User: A small helical binder has to cover exposed nonpolar side chains on its target while accommodating the backbone groups and charges around them. How does that problem look on HybE, a [NiFe]-hydrogenase assembly chaperone from Betaproteobacteria?

The target sequence is: MAELLRDDPTGRLESAFTRIWKTRMAGLPFLNERLRVEAVGFRAWEGQWLGALVTPWFVNLVLTPGEGEWVALGAGGERIVTLPAGGFRFVSGHDAQIGEYHACSLFSPAQGFEDHETARAVAAASLEALFDDGNDAKARAAEAPPPAPVSRRDFIRGRFSGPGHVDRG

The starting 84-residue minibinder is: NEKKELLKLFLKRYFEVAEEYLEGKSKNYYKLKNIKKFLKAVVKKVIPDEDIREELFDLIDEIAESDYEEAKELLEEAKKVVDR

Predicted starting complex, target first:
Amino acid sequence: MAELLRDDPTGRLESAFTRIWKTRMAGLPFLNERLRVEAVGFRAWEGQWLGALVTPWFVNLVLTPGEGEWVALGAGGERIVTLPAGGFRFVSGHDAQIGEYHACSLFSPAQGFEDHETARAVAAASLEALFDDGNDAKARAAEAPPPAPVSRRDFIRGRFSGPGHVDRG
Amino acid sequence: NEKKELLKLFLKRYFEVAEEYLEGKSKNYYKLKNIKKFLKAVVKKVIPDEDIREELFDLIDEIAESDYEEAKELLEEAKKVVDR
């Protein structure tokens, strides 16, 4: 049982996902090869590290353990993280070099970015937007841990086309 | 303006996620919800005019309720509103 890695994850994330890129992901058709792996804007937040990770196949928000309490979720675990901009669903991931981390998908795949600088700018803007306390209180309340309908949780795991989806017209 | 161009990238992404979900190509409702919340937060950060923000919020909501052809027209309208 490995001890939690609690320092700034920037280097570990960049190293781990560069390794994944050059090994497991190498040559896959959905990669945007104009991008590289970069951890963006990691800062301490509520005893954890929060930042964004840009790769050739995604832009995600990432939380990792810091000096405070860490909620270990295990494989496939999910939680709602309440940020000033609202509640966002994060999914548990794991890598031997990083340990457990929680991620929220922003762009997957990342094919639409013309260059890495644009992807980095989007990652940075996303982090700034999370801390915009100007969102109205009603929107924040609606997004703080919603008692998500069972069908919506099952939808995240890919098992439902819930009754709310619109047929092709 | 760089910020407005970034907002247009978020609008396009939201349109793509919304249409994949509505057409049944994606089952990931929470991806759509997360992106929508992000988009609205970016709008609040980038667009200082309250009337313009409200117009964008309405268009954003309508995109997620519209078929592909209507949503594409709404996306183009939203981009024009961003430029005001």

Advisor: The site spans strands and a helix of the target. The binder's first helix sets F10 against target F107 and V122, while its second sets F38 among target L61, F88, L106, S126 and L130. All structures and binding outcomes here are computed, and none is measured. Each mutant is compared with the reference, the best design so far, beginning with this one.

User: Predict the direction in which R13T+K37E shifts affinity for the target.

Advisor: Downward; predicted affinity drops. In the reference, binder R13 rests on target F107 and hydrogen-bonds to the backbone of L106 and S108. Binder K37 lies against target F88, bonds to the G87 backbone and forms a salt bridge with E143. The mutant has no reliable pose. Losing those polar links may be the cause, but neither substitution is isolated.

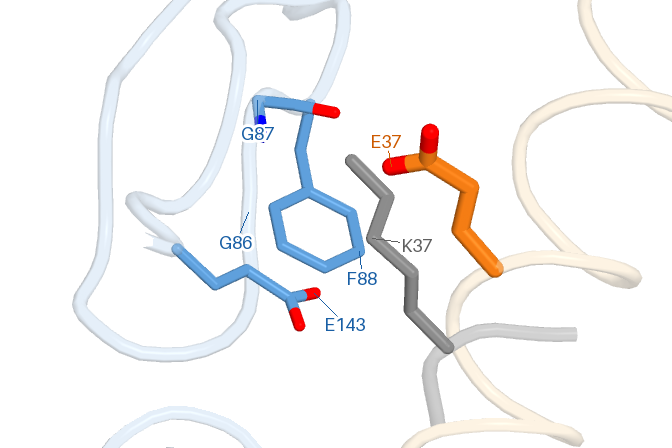
Binder K37E near target G87, F88 and E143, with the old side chain gray, the new one orange and target residues blue. Each close-up shows one of several predicted models, with close polar atoms joined by dashes; a bond that most other predictions lack is treated as absent in the text.

User: Compare N34D with the reference: which is predicted to bind more tightly?

Advisor: The N34D mutant, by a wide predicted margin, so it becomes the reference. On helix 2, aspartate keeps asparagine's contact with target F88 and its hydrogen bond to the R89 backbone, but leaves C104. The binder shifts, bringing its F10 onto target A125. A negative charge may suit the neighborhood of target R89, although no salt bridge appears.

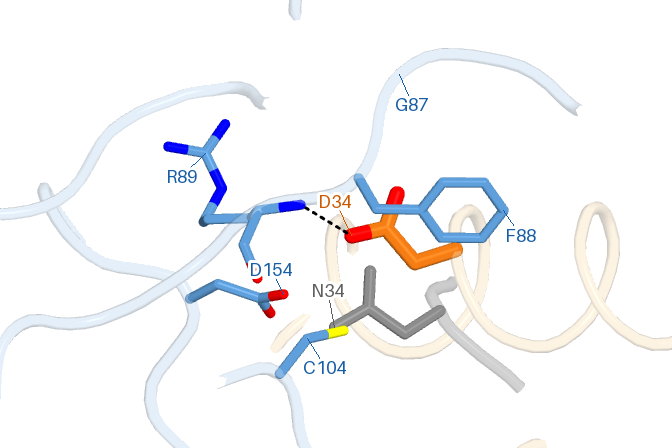
Binder N34D beside target F88, R89 and C104.

User: True or false: F10Y+F38Y would cost the binder some of its predicted binding.

Advisor: True, much of the predicted binding is lost. Binder F10 sits against target F107, V122 and A125, and binder F38 against target F88, L106, S126 and L130. With two tyrosines, the binder cannot be placed confidently. Burying hydroxyl groups in these mostly nonpolar patches is probably costly, though either substitution could be responsible.

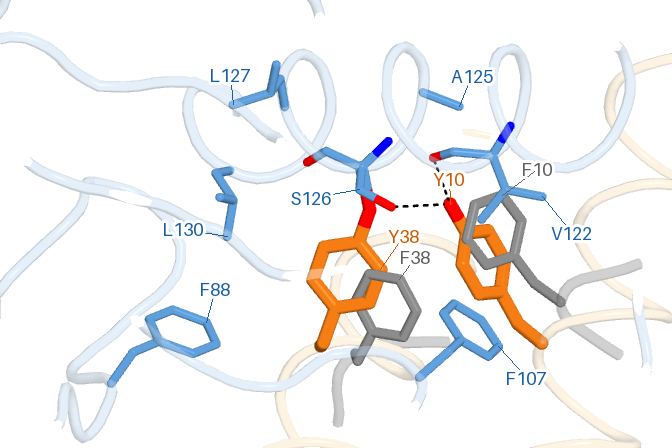
Binder F10Y and F38Y among target F88, F107, V122, S126 and L130.

User: Which way does K37R move the expected affinity?

Advisor: Downward; expected affinity falls steeply. The helix 2 lysine lies along target G86 and F88 and bonds to the G87 backbone. Arginine preserves the charge, yet gives no dependable pose. Its broad guanidinium group may fit poorly so close to the target's backbone.

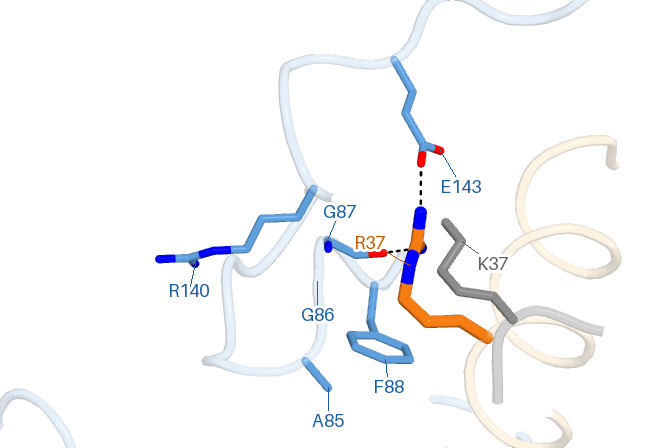
Binder K37R near target G86, G87, F88 and R140.

User: Between F10Y+K27L and the reference, which should bind more tightly?

Advisor: The reference, by far, in the prediction. Binder K27 is a loop residue with no lasting target contact, whereas binder F10 covers target F107, V122 and A125. The mutant's placement is uncertain. Tyrosine at position 10 is again a suspect, but K27L cannot be cleared.

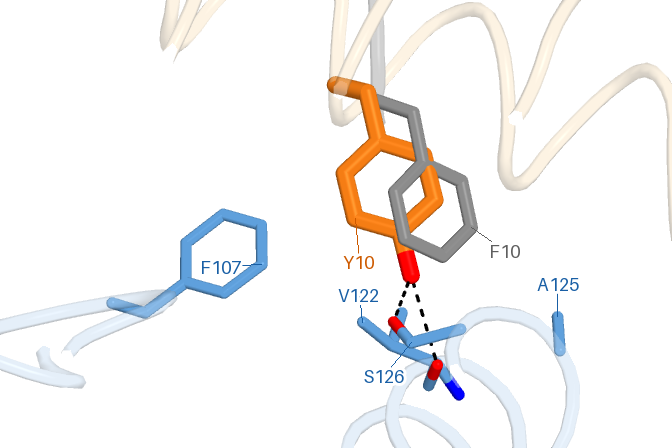
Binder F10Y with target F107, V122, A125 and S126.

User: True or false: F10D would weaken modelled binding.

Advisor: True, and the modelled loss is large. The ring that covers target F107, V122 and A125 gives way to a short carboxylate, and no convincing complex emerges. This single substitution suggests that the patch needs nonpolar bulk and cannot repay the cost of stripping water from a charge.

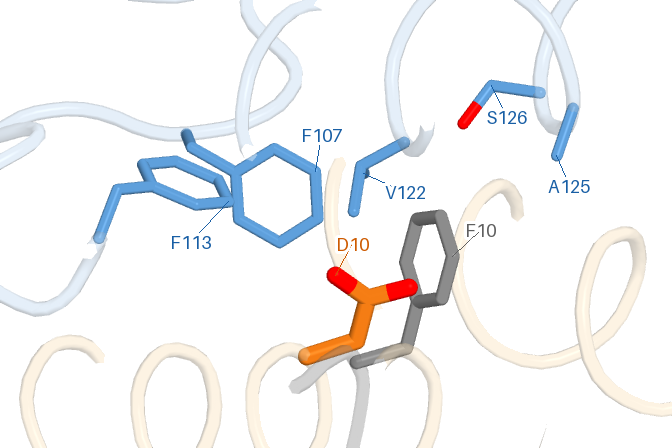
Binder F10D near target F107, F113, V122 and A125.

User: Predict how A41E shifts affinity.

Advisor: Sharply downward, by prediction. The small helix 2 alanine fits against target A129, while the glutamate mutant finds no reliable pose. Two facing alanines let helices approach closely, probably leaving too little room for a long, charged side chain.

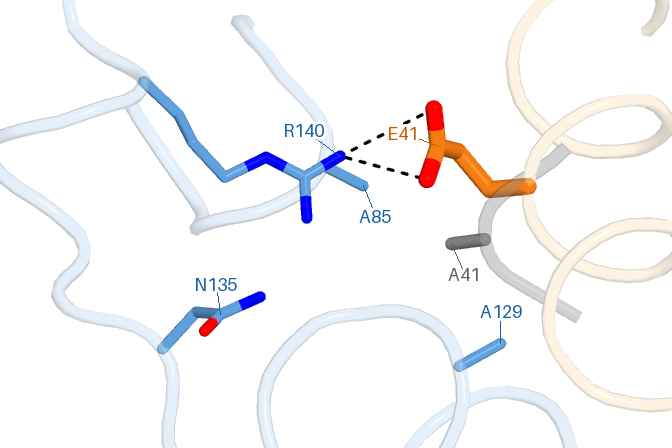
Binder A41E with target A85, A129, N135 and R140.

User: Compare N28M with the reference: which has the higher computed affinity?

Advisor: The reference, by a large computed margin. Neither asparagine nor methionine at this binder loop position holds a steady contact with the target. The pose changes, but the contacts do not explain the loss.

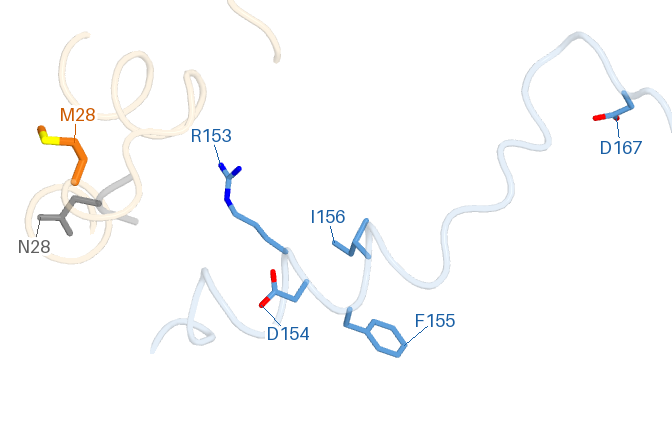
Binder N28M with target R153, D154, F155 and I156.

User: True or false: F38M would cost the binder some predicted binding.

Advisor: False; it gains predicted binding, and the reference now carries N34D+F38M. Methionine meets the same target residues as phenylalanine: F88, L106, S126 and L130. As the pose adjusts, binder F10 reaches target S126, while binder R13 loses its bond to target S108 and binder K37 leaves target G86. A flexible nonpolar chain may settle into this pocket more easily than a rigid ring.

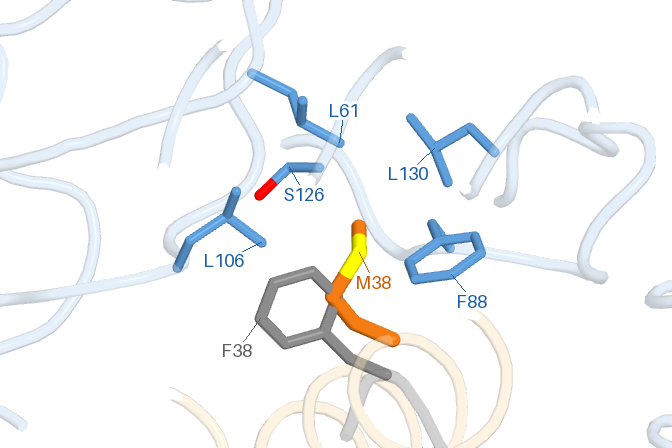
Binder F38M among target L61, F88, L106, S126 and L130.

User: In which direction does L9F+K44N shift expected affinity?

Advisor: Downward; a large drop is expected. On helix 1, L9 touches target F113 and V122, and phenylalanine adds F107 and G112. On helix 2, K44 has no stable partner in the reference, whereas asparagine hydrogen-bonds to target N135 and K138. However, the binder moves: its F10 leaves target A125, its K45 trades packing on target E128 for D132, and its R53 approaches the similarly charged target K138. Those changes may outweigh the local gains, and neither substitution can be blamed alone.

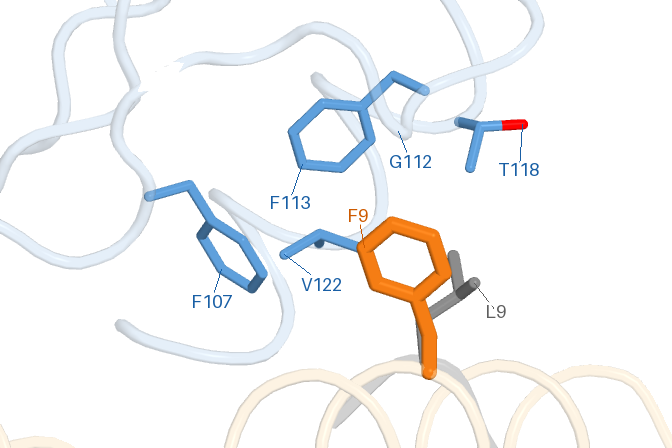
Binder L9F beside target F107, G112, F113 and V122.

User: Which is predicted to hold the target more tightly, K27D or the reference?

Advisor: Neither; the predictions look equivalent, so K27 stays. The loop lysine has no regular partner, and aspartate only grazes target R152 in a shifted pose. Charge seems to matter little at this peripheral position.

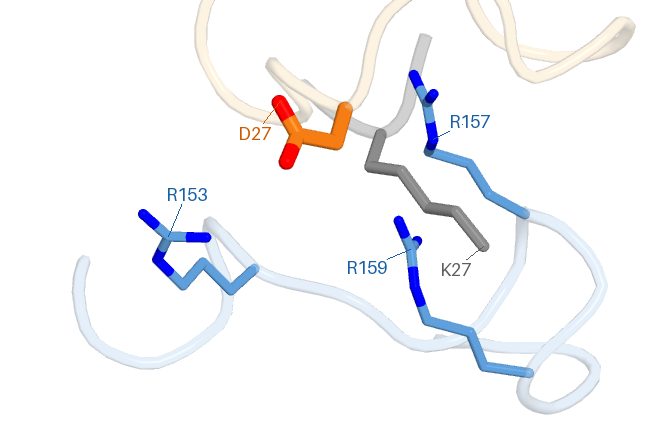
Binder K27D with target R153, R157 and R159.

User: True or false: F10N+I35D would reduce computed binding.

Advisor: True, computed binding falls heavily. Binder F10 contacts target F107, V122, A125 and S126, and I35 on binder helix 2 rests on target L106. The mutant yields no trustworthy pose. Both substitutions put polar groups where hydrocarbon meets the target, a plausible cause, though their shares are unknown.

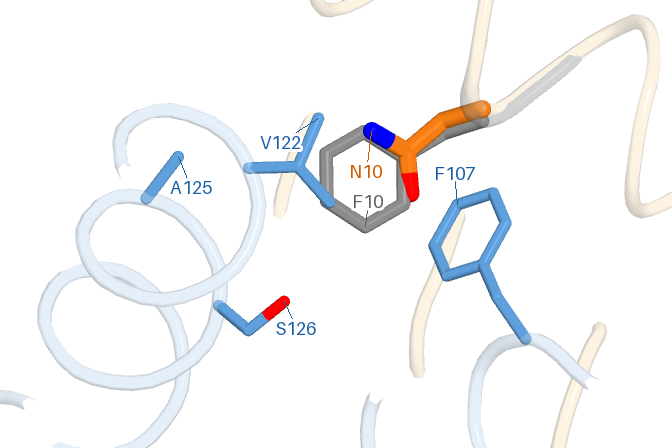
Binder F10N, overlaid on the earlier design's pose, near target F107, V122, A125 and S126.

User: Predict the effect of V42D on affinity.

Advisor: Downward; predicted affinity drops greatly. The helix 2 valine only brushes target A129, so lost contact hardly explains why the mutant lacks a credible pose. Aspartate may bring charge into a sheltered spot or destabilize the binder's own helix.

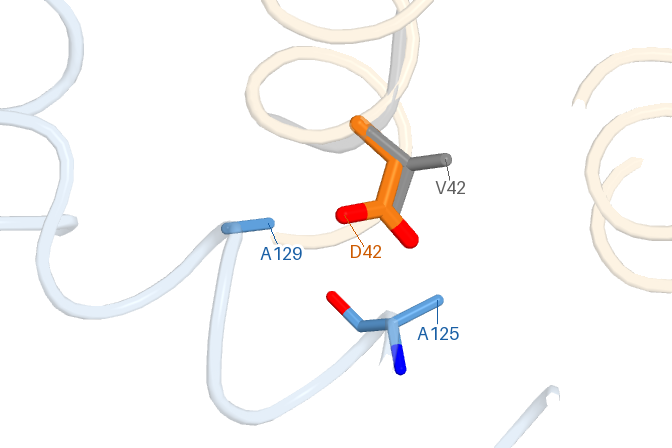
Binder V42D, overlaid on the earlier design's pose, near target A125 and A129.

User: Compare R13E+K45L with the reference: which is modelled to bind more tightly?

Advisor: The mutant has the tighter modelled binding, and both substitutions join the reference. Binder E13 keeps arginine's contact with target F107 but gives up the bond to the L106 backbone. On helix 2, leucine replaces K45's salt bridges to target E128 and D132 with packing across E128, A129 and D132. In the new pose, binder K3 pairs with target E128 and binder K31 hydrogen-bonds to target S105, while binder F10 leaves target A125. The added packing and polar links may explain the gain, but the credit belongs to the pair.

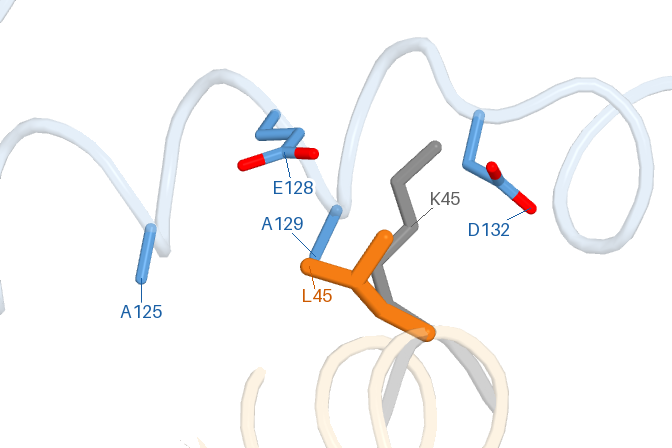
Binder K45L, with the old binder overlaid on the new pose, beside target E128, A129 and D132.

User: True or false: K3E+E13S would sacrifice some expected binding.

Advisor: True, the expected loss is severe. Reversing the charge at position 3, on helix 1, removes the salt bridge to target E128. Serine at 13 still touches target F107. The binder shifts, and its K31 loses packing on target S105 and L106 while gaining a bond to the S108 backbone. The broken charge pair is a reasonable explanation, but E13S may contribute.

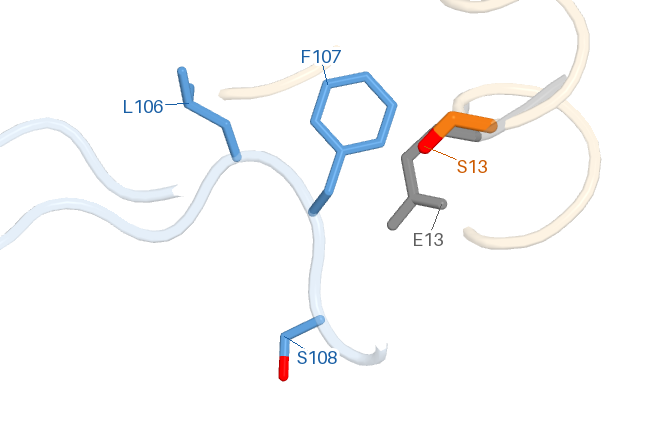
Binder E13S beside target L106, F107 and S108.

User: Predict the direction in which E62R shifts affinity.

Advisor: Neither direction; predicted affinity is about the same, and E62 stays. The pose moves, but neither side chain at this helix 3 position keeps contact with the target, which probably explains the tolerance.

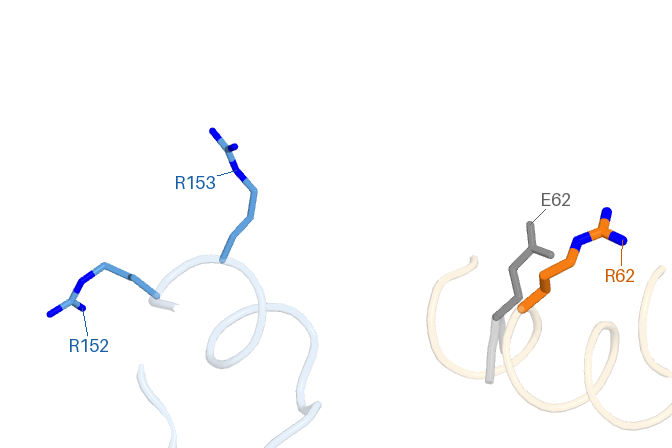
Binder E62R with target R152 and R153.

User: Which design comes out best overall?

Advisor: The one carrying R13E+N34D+F38M+K45L. Its interface is confidently modelled, and its predicted binding is far better than that of the starting design.

Its sequence is: NEKKELLKLFLKEYFEVAEEYLEGKSKNYYKLKDIKKMLKAVVKLVIPDEDIREELFDLIDEIAESDYEEAKELLEEAKKVVDR

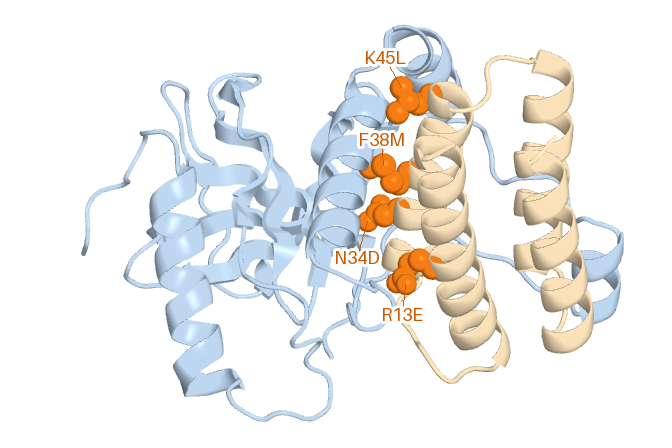
The whole final complex, with the target pale blue, the binder pale orange and side chains that differ from the start as orange spheres.

User: What does this target want from a binder?

Advisor: The predictions favor a nonpolar center presented by two helices. That means phenylalanine at binder position 10 against target F107 and V122, methionine at 38 among target F88, L106 and L130, and a small alanine at 41 facing target A129. Binder I35 adds packing on target L106, though its role is not isolated.

Around that center, they favor binder D34 at the backbone of target R89, and lysine over arginine at 37, by the backbone of target G87. Binder E13 and L45 are favored together, in a pose where binder K3 pairs with target E128.

They argue against acidic residues at binder positions 10, 41 and 42 and, less directly, against tyrosine or other polar replacements in the center. Extra contacts can accompany poorer predicted binding when the pose moves, and even a loop position without steady contacts, such as binder N28, is not automatically free to change.